The starting design is an antibody Fv directed at the small subunit of nitrite reductase (NADH) from Pseudomonadota. All structures and outcomes are computational predictions, with no laboratory measurement behind them.

Target: MGGRLSNSGVCALVNGKQVAVFRLDDDSLYALDNRDPFSRANVLARGIVGDVKGERVVASPVYKHHFSLASGACVEDPAVQLKVYPVRVEGHTVWVGNGS

Starting design: VH: QVQLVQSGAEVKKPGASVKVSCKASGYDSDYYSMNWMRQAPGQGLEWMGWIQANSDVTKYADKFQGRVTFTLDTSISTAYMELSRLRSDDTAVYYCARWEVLRRVLRVYWGQGTLVTVSS VL: DVVMTQSPLSLPVTLGQPASISCRSSQSLLNSNGDTLLHWYLQKPGQSPQLLIYKASNRASGVPDRFSGSGSGTDFTLKISRVEAEDVGVYYCMQTFQLPFTFGQGTKLEIK

Predicted starting complex, target first:
């Protein structure tokens, strides 16, 4: 990604799975599943980035569940945790790994 | 409706390992966590941890950390729990429980349980 | 860890009479979106547990309306308005507010 997209998300395909990628205002990068498990919709890239007691989160636009950008854990339901993906910048390119 | 069928009873010696399978049949999805519980004879239920179906993310209760491994083979709809370095106090019925949420409705499906007996 | 304490641990009941089971948590189970992450299971003799009530007060699919759950914060109650023979078994409360998930000790309901 060439330009700065502060506190916003985009969707990428990684091995056929939709991955939401976020760049925050401190240039930190996060990537997690785009699919909200509670609604079964691919919407998390359109979610609102925020902070809950120091944890950087994205709020799903459907039922407002909050997912940690770092871990994928659902704040409201500890039985739910999204996959997070390694992400880094090399030159002008954002690289998103397969996870694991 | 999902049905969970677990592998049969096992007798093990202290120090061995056991691997319990939990196969789902019926309607299937990858929007669930598979939880594992155990129940010692005459005792209550104890949560061991969970694995997320779509991501293989795992969480283990601290007392089992380092001894237990959860895996999931989605191609055959089967979850596995492996417990190593068995002790006599690991004798219990082990349950898988599939925890599904859609919108705001929770559904929980339990396997029939697997007795693991650890004796010398 | 969140400690879940049930009372009574043994509950003999006459058929057709009401029954009430209490569960207390060592901390509030109310999450930030207003859900109470407390669930009730029944384990009938020789069977695996089955979900009765989720999020303190919601009946699971197929559960008769004689079962109801209530409570908030740290104090929760399961009620059976008229006990039937099929209600025999051990009742467990469970919290999913915080890892590790924990259960109460169980309440054995018997027909006297």
């Amino acid at each position: 990604m060439g330009g700065r997209l502060s506190n916003s998300g985009v969707c990428a395909l990684v091995n056929g799975k939709q991955v939401a990628v976020f760049r925050l205002d401190d240039d930190s990068l996060y990537a997690l599943d785009n699919r909200d498990p509670f609604s079964r919709a691919n919407v998390l890239a359109r979610g609102i980035v925020g902070d809950v007691k120091g944890e950087r989160v994205v709020a799903s636009p459907v039922y407002k569940h909050h997912f940690s950008l770092a871990s994928g854990a659902c704040v409201e339901d500890p039985a739910v945790q999204l996959k997070v993906y390694p992400v880094r910048v090399e030159g002008h390119t954002v690289w998103v790994g397969n996870g694991s | 409706q999902v049905q969970l069928v677990q592998s049969g009873a096992e007798v093990k010696k202290p120090g061995a390992s056991v691997k319990v399978s939990c196969k789902a049949s019926g309607y299937d999805s990858d929007y669930y966590s598979m939880n594992w519980m155990r129940q010692a004879p005459g005792q209550g239920l104890e949560w061991m941890g969970w694995i997320q179906a779509n991501s293989d993310v795992t969480k283990y209760a601290d007392k089992f950390q380092g001894r237990v491994t959860f895996t999931l083979d989605t191609s055959i709809s089967t979850a596995y729990m492996e417990l190593s370095r068995l002790r006599s106090d690991d004798t219990a019925v082990y349950y898988c429980a599939r925890w599904e949420v859609l919108r705001r409705v929770l559904r929980v499906y339990w396997g029939q349980g697997t007795l693991v007996t650890v004796s010398s | 860890d969140v400690v879940m304490t049930q009372s009574p641990l043994s509950l003999p009941v006459t058929l057709g009479q009401p029954a009430s089971i209490s569960c207390r948590s060592s901390q509030s189970l109310l999450n930030s979106n207003g859900d109470t992450l407390l669930h009730w299971y029944l384990q009938k003799p020789g069977q695996s547990p089955q979900l009765l009530i989720y999020k303190a007060s919601n009946r699971a699919s197929g559960v008769p309306d004689r079962f109801s759950g209530s409570g908030s914060g740290t104090d929760f109650t399961l009620k059976i308005s008229r006990v039937e023979a099929e209600d025999v078994g051990v009742y467990y409360c469970m919290q999913t507010f915080q890892l590790p998930f924990t259960f109460g000790q169980g309440t054995k309901l018997e027909i006297k």

Numbering is sequential along each chain. Binder residues are labeled VH or VL, and unlabeled residues belong to the target.

The Fv sits mainly on two target loops. VH Y31 and CDR-H3 cover R35, P37, F38 and R40. Along the loop from E76 to K83, VH W50, VH Q52 and VL N31 hydrogen-bond to the backbone, while VL L99 and VL F101 rest against P78.

## Trial 1

If VH Y31W, VH W50Y, VH S55D and VL F97I are made together, binding is predicted to be compromised. VH W31 lacks the tyrosine's hydrogen bond to R35, VH Y50 no longer reaches Q81, and VH D55 places a negative charge near D33. VL 97 remains marginal. These changes may outweigh gains such as a salt bridge from VH D30 to R35, although no single replacement can be blamed.

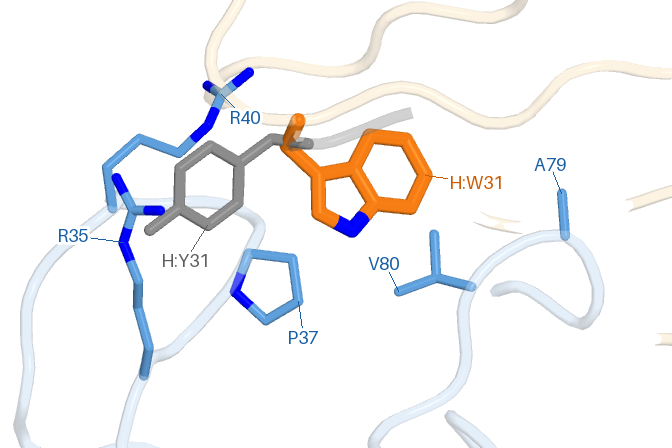
VH Y31W, with the old side chain gray, the new one orange, and target residues R35, P37, R40, A79 and V80 blue. Here and below, any dashes link polar atoms that lie close in one sampled model; the text goes by what most predictions agree on, which may be fewer bonds.

## Trial 2

VH Q52N makes little difference to predicted binding and is not kept. The pose shifts, and this CDR-H2 amide trades the backbone of A79 and Q81 for that of S71, L82 and V84. VH W50 loses its bond to P78, so gains and losses appear to cancel.

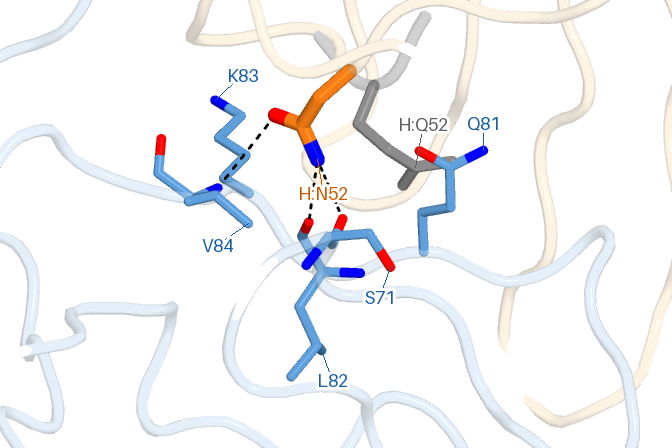
VH Q52N near S71, L82 and V84, with the old binder superposed on the new pose.

## Trial 3

Relative to the starting design, a variant with VH Q52N, VH N54D, VH L102P and VL S32Y is predicted to bind better, and it becomes the working design. VL Y32 reaches V52 and H66, whereas serine only grazed E76. VH N52 here retains the bonds to A79 and Q81, and VH S55 adds one to the Q81 backbone. These contacts may offset the approach of VH D54 to D33 and the loss of CDR-H3 contacts with F38 and R40, but the contributions cannot be separated.

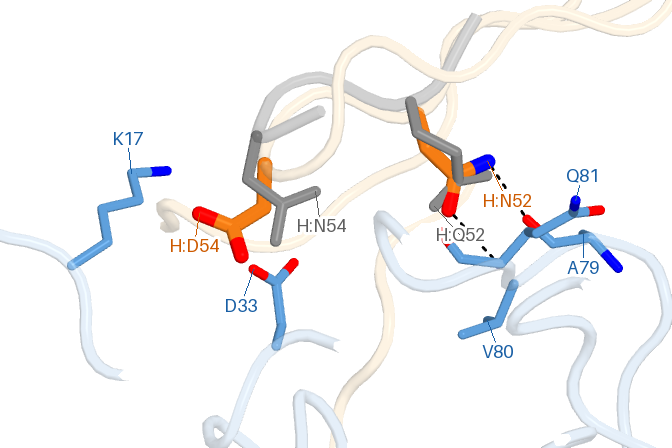
VH Q52N and VH N54D with K17, D33, A79, V80 and Q81.

## Trial 4

Modeling suggests that, upon VH W99V, the binder gains affinity, and the replacement is carried forward. The tryptophan lay against A79, while valine has no lasting target contact, so the benefit seems indirect. Less bulk in CDR-H3 may let the interface settle: VH V101 now meets P37, VH P102 meets F38, and VH D54 forms a salt bridge with R35.

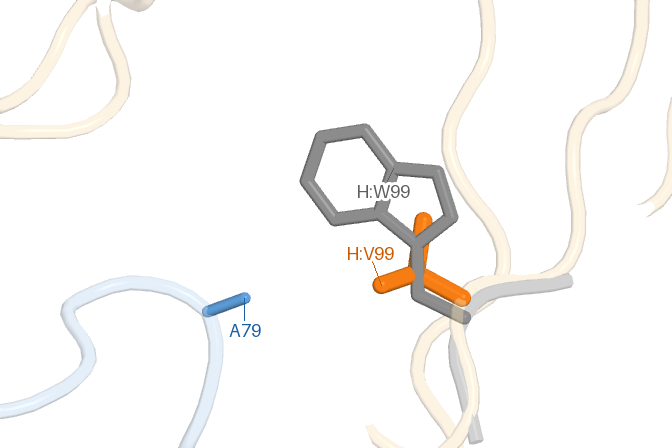
VH W99V beside A79.

## Trial 5

If VH D54S and VL Q98E are introduced, binding is expected to be severely compromised. VH S54 gives up the R35 salt bridge and contacts K83 and V84 in a shifted pose. VL 98 has little contact in either form. The lost charge pair is a plausible cause, though it is not tested alone.

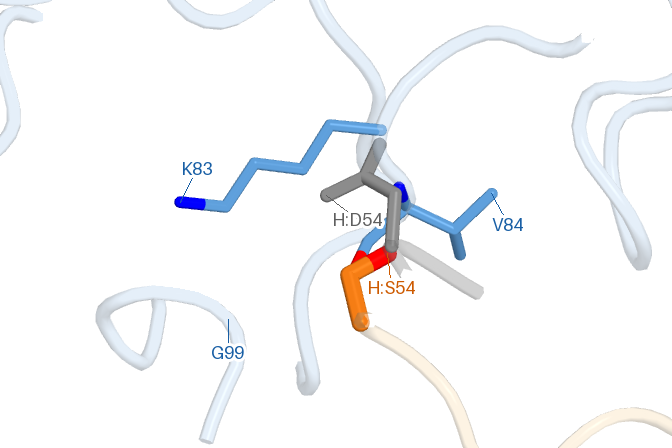
VH D54S near K83 and V84, with the old binder superposed on the new pose.

## Trial 6

VH K59H with VL L30V is predicted to improve binding, and both enter the working design. VH K59 only brushed Q81, and neither new residue touches the target consistently. VH D30 gains a salt bridge to R35, but direct contacts at the replaced positions do not explain the result.

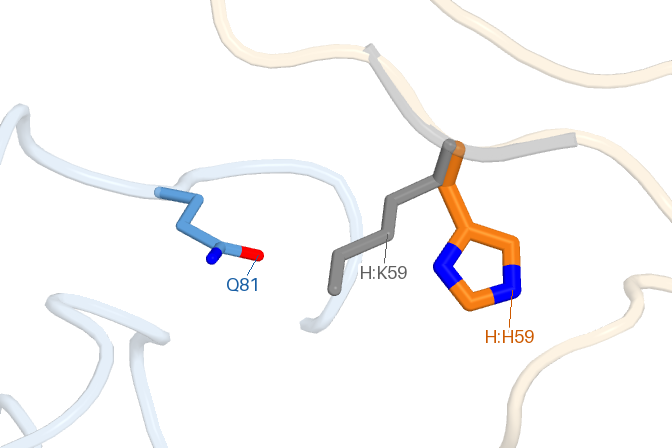
VH K59H beside Q81.

## Trial 7

Relative to the working design, the variant with VH W50H and VH R103Q is predicted to bind worse. VH H50 still touches A79 but loses Q81 and the hydrogen bond to the P78 backbone. VH Q103 stays against R40 and removes a like-charge pairing, so the smaller ring at VH 50 is the likelier liability.

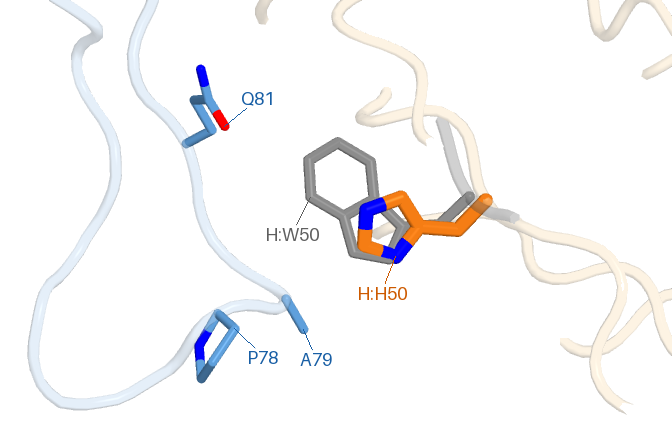
VH W50H with P78, A79 and Q81.

## Trial 8

Modeling suggests that, upon VL L99F and VL F101R, the binder loses much of its affinity. Both original CDR-L3 residues offered nonpolar surface to P78, a site that may tolerate extra bulk or charge poorly. The variant cannot be placed reliably, so its contacts are unknown.

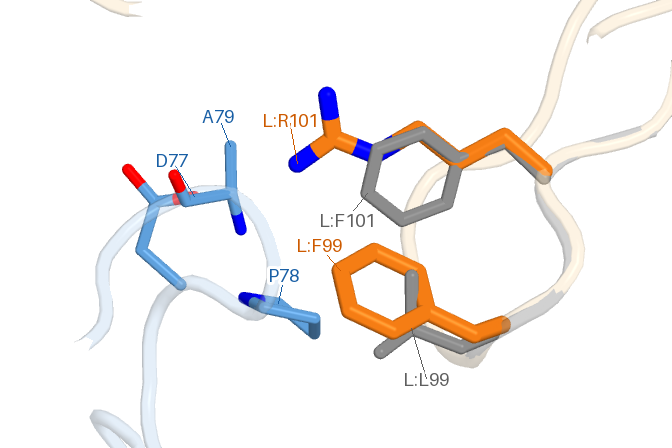
VL L99F and VL F101R near D77, P78 and A79, with the variant superposed on the earlier pose.

## Trial 9

If VH W50L and VL N31F are made, binding is predicted to be greatly weakened. The original side chains hydrogen-bonded to the backbone of P78 and E76, respectively. Their replacements still touch the loop but cannot form these bonds, suggesting that nonpolar contact alone is a poor substitute. The salt bridge from VH D30 to R35 also disappears.

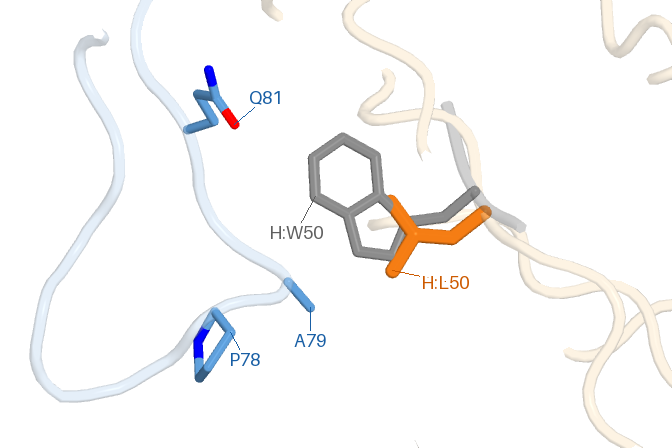
VH W50L with P78, A79 and Q81.

## Trial 10

VL N33H with VL F97I leaves computed binding about the same, and neither is kept. VL H33 retains the E76 contact, adds H65 and bonds to the backbone of Y63 and K64, while VL 97 still only skims P78. The added contacts bring no evident benefit.

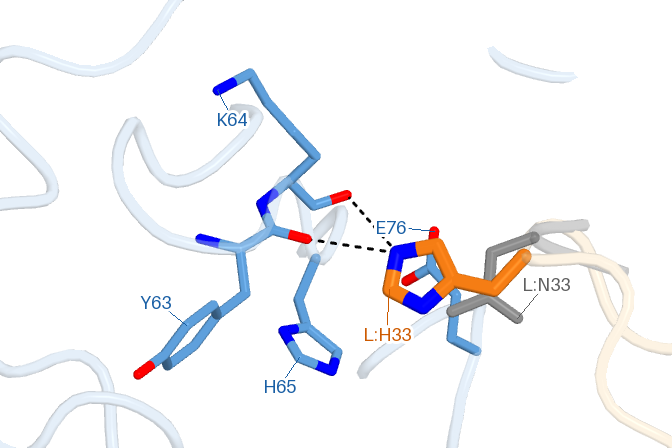
VL N33H with Y63, K64, H65 and E76.

## Trial 11

Relative to the working design, the VH S55G variant is expected to bind worse. Serine bonded to the Q81 backbone and lay against L82 and K83, and glycine does neither. VH N52 also loses its bonds to A79 and Q81, suggesting that the serine helps hold CDR-H2 in register.

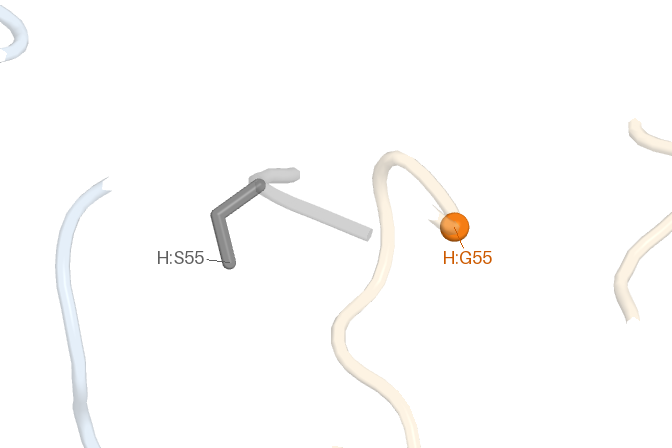
VH S55G, with the old binder superposed on the new pose and no target residue near enough to draw.

## Trial 12

Modeling suggests that, upon VH A53T, VH V57I, VL Y32S and VL T96L, affinity falls sharply. VL S32 gives up the tyrosine's packing against V52, H66 and V75, while contacts at the other replaced positions change little. The missing ring may matter most, but VH W50 and VH N52 also lose bonds to the target backbone.

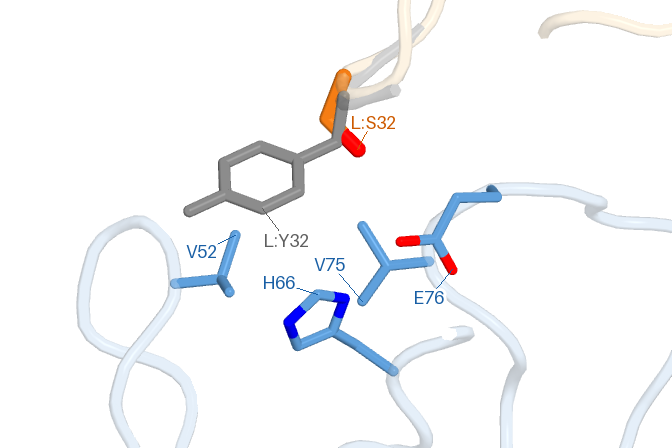
VL Y32S with V52, H66, V75 and E76.

## Trial 13

If VL F101Y is made, binding is predicted to be strongly compromised. Phenylalanine packed against P78 and A79, whereas tyrosine bonds to the A79 backbone. Accommodating the hydroxyl appears to disturb the wider interface, since the bonds from VH W50 to P78, VH N52 to Q81 and VH D30 to R35 are all lost.

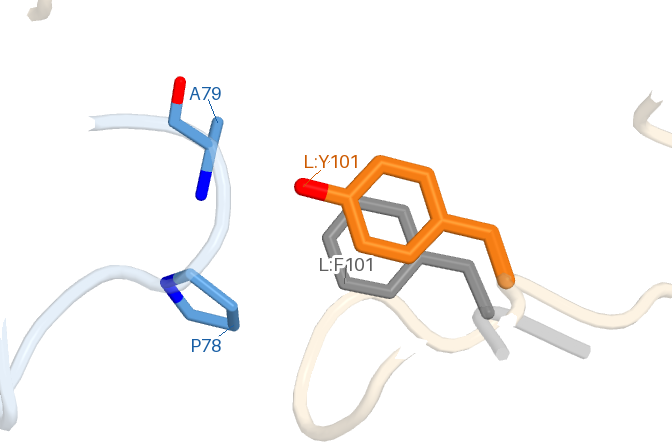
VL F101Y with P78 and A79.

## Trial 14

Combining VH Y31K, VH R103H, VL L37F and VL F101L is expected to impair binding severely. No dependable pose emerges, so any explanation is tentative. VH K31 would put a positive charge where tyrosine lay against R35 and R40, and VL L101 removes the ring that met P78 and A79.

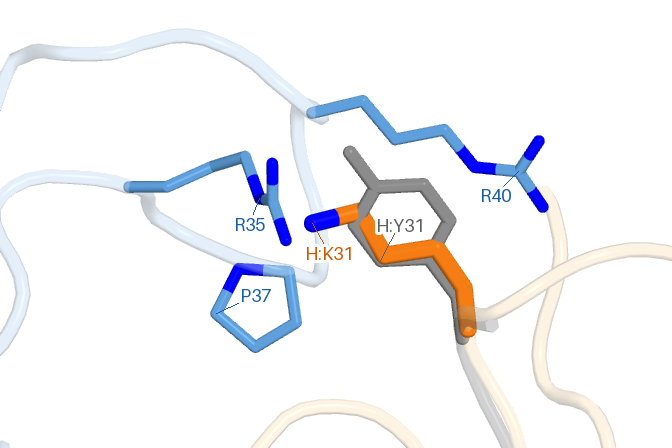
VH Y31K near R35, P37 and R40, with the variant superposed on the earlier pose.

## Trial 15

Relative to the working design, the variant with VL L37F alone is predicted to bind far worse. Leucine scarcely reached E76 and P78, while phenylalanine presses against both and against D77. VH W50 loses its bond to P78 and VL N33 its contact with E76, suggesting that the larger side chain crowds the loop.

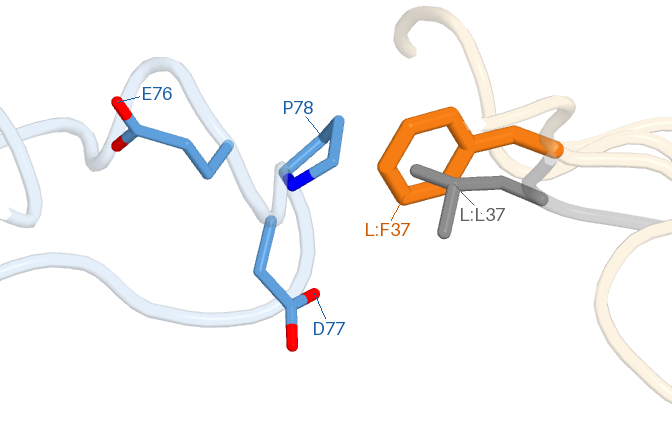
VL L37F with E76, D77 and P78.

## The resulting design

The best design is that of trial 6, which is predicted to bind far better than the start, with a confidently modeled interface. It carries VH Q52N, VH N54D, VH K59H, VH W99V, VH L102P, VL L30V and VL S32Y.

Final design: VH: QVQLVQSGAEVKKPGASVKVSCKASGYDSDYYSMNWMRQAPGQGLEWMGWINADSDVTHYADKFQGRVTFTLDTSISTAYMELSRLRSDDTAVYYCARVEVPRRVLRVYWGQGTLVTVSS VL: DVVMTQSPLSLPVTLGQPASISCRSSQSLVNYNGDTLLHWYLQKPGQSPQLLIYKASNRASGVPDRFSGSGSGTDFTLKISRVEAEDVGVYYCMQTFQLPFTFGQGTKLEIK

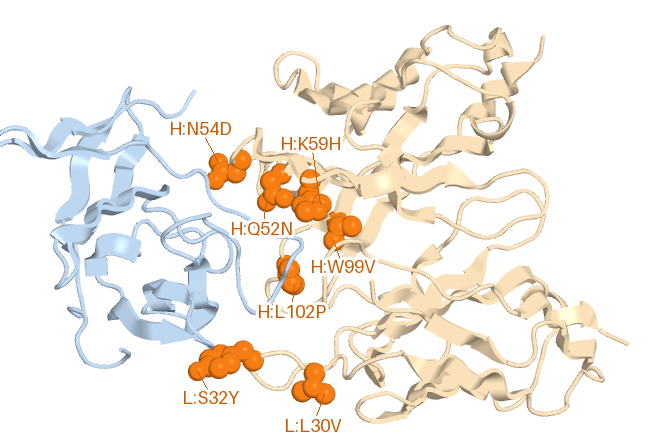
The final complex, with the target pale blue, the binder pale orange and side chains that differ from the start as orange spheres.

The predictions favor a binder that holds the backbone of the E76 to K83 loop through hydrogen bonds, using tryptophan at VH 50, an amide at VH 52, serine at VH 55 and asparagine at VL 31. They favor nonpolar cover for P78 from VL L99 and VL F101, and an aromatic ring at VL 32 against V52, H66 and V75. On the basic R35 to R40 loop, they favor tyrosine at VH 31, aspartates at VH 30 and VH 54, and compact nonpolar residues at VH 101 and VH 102. Several of these preferences rest on grouped replacements or on contacts alone.

Single replacements argue most directly against bulky rings at VH 99 and VL 37, a hydroxyl on VL F101, and glycine at VH 55. Overall, the predictions favor preserving the hydrogen bonds to the P78 to Q81 backbone over adding contacts at their expense.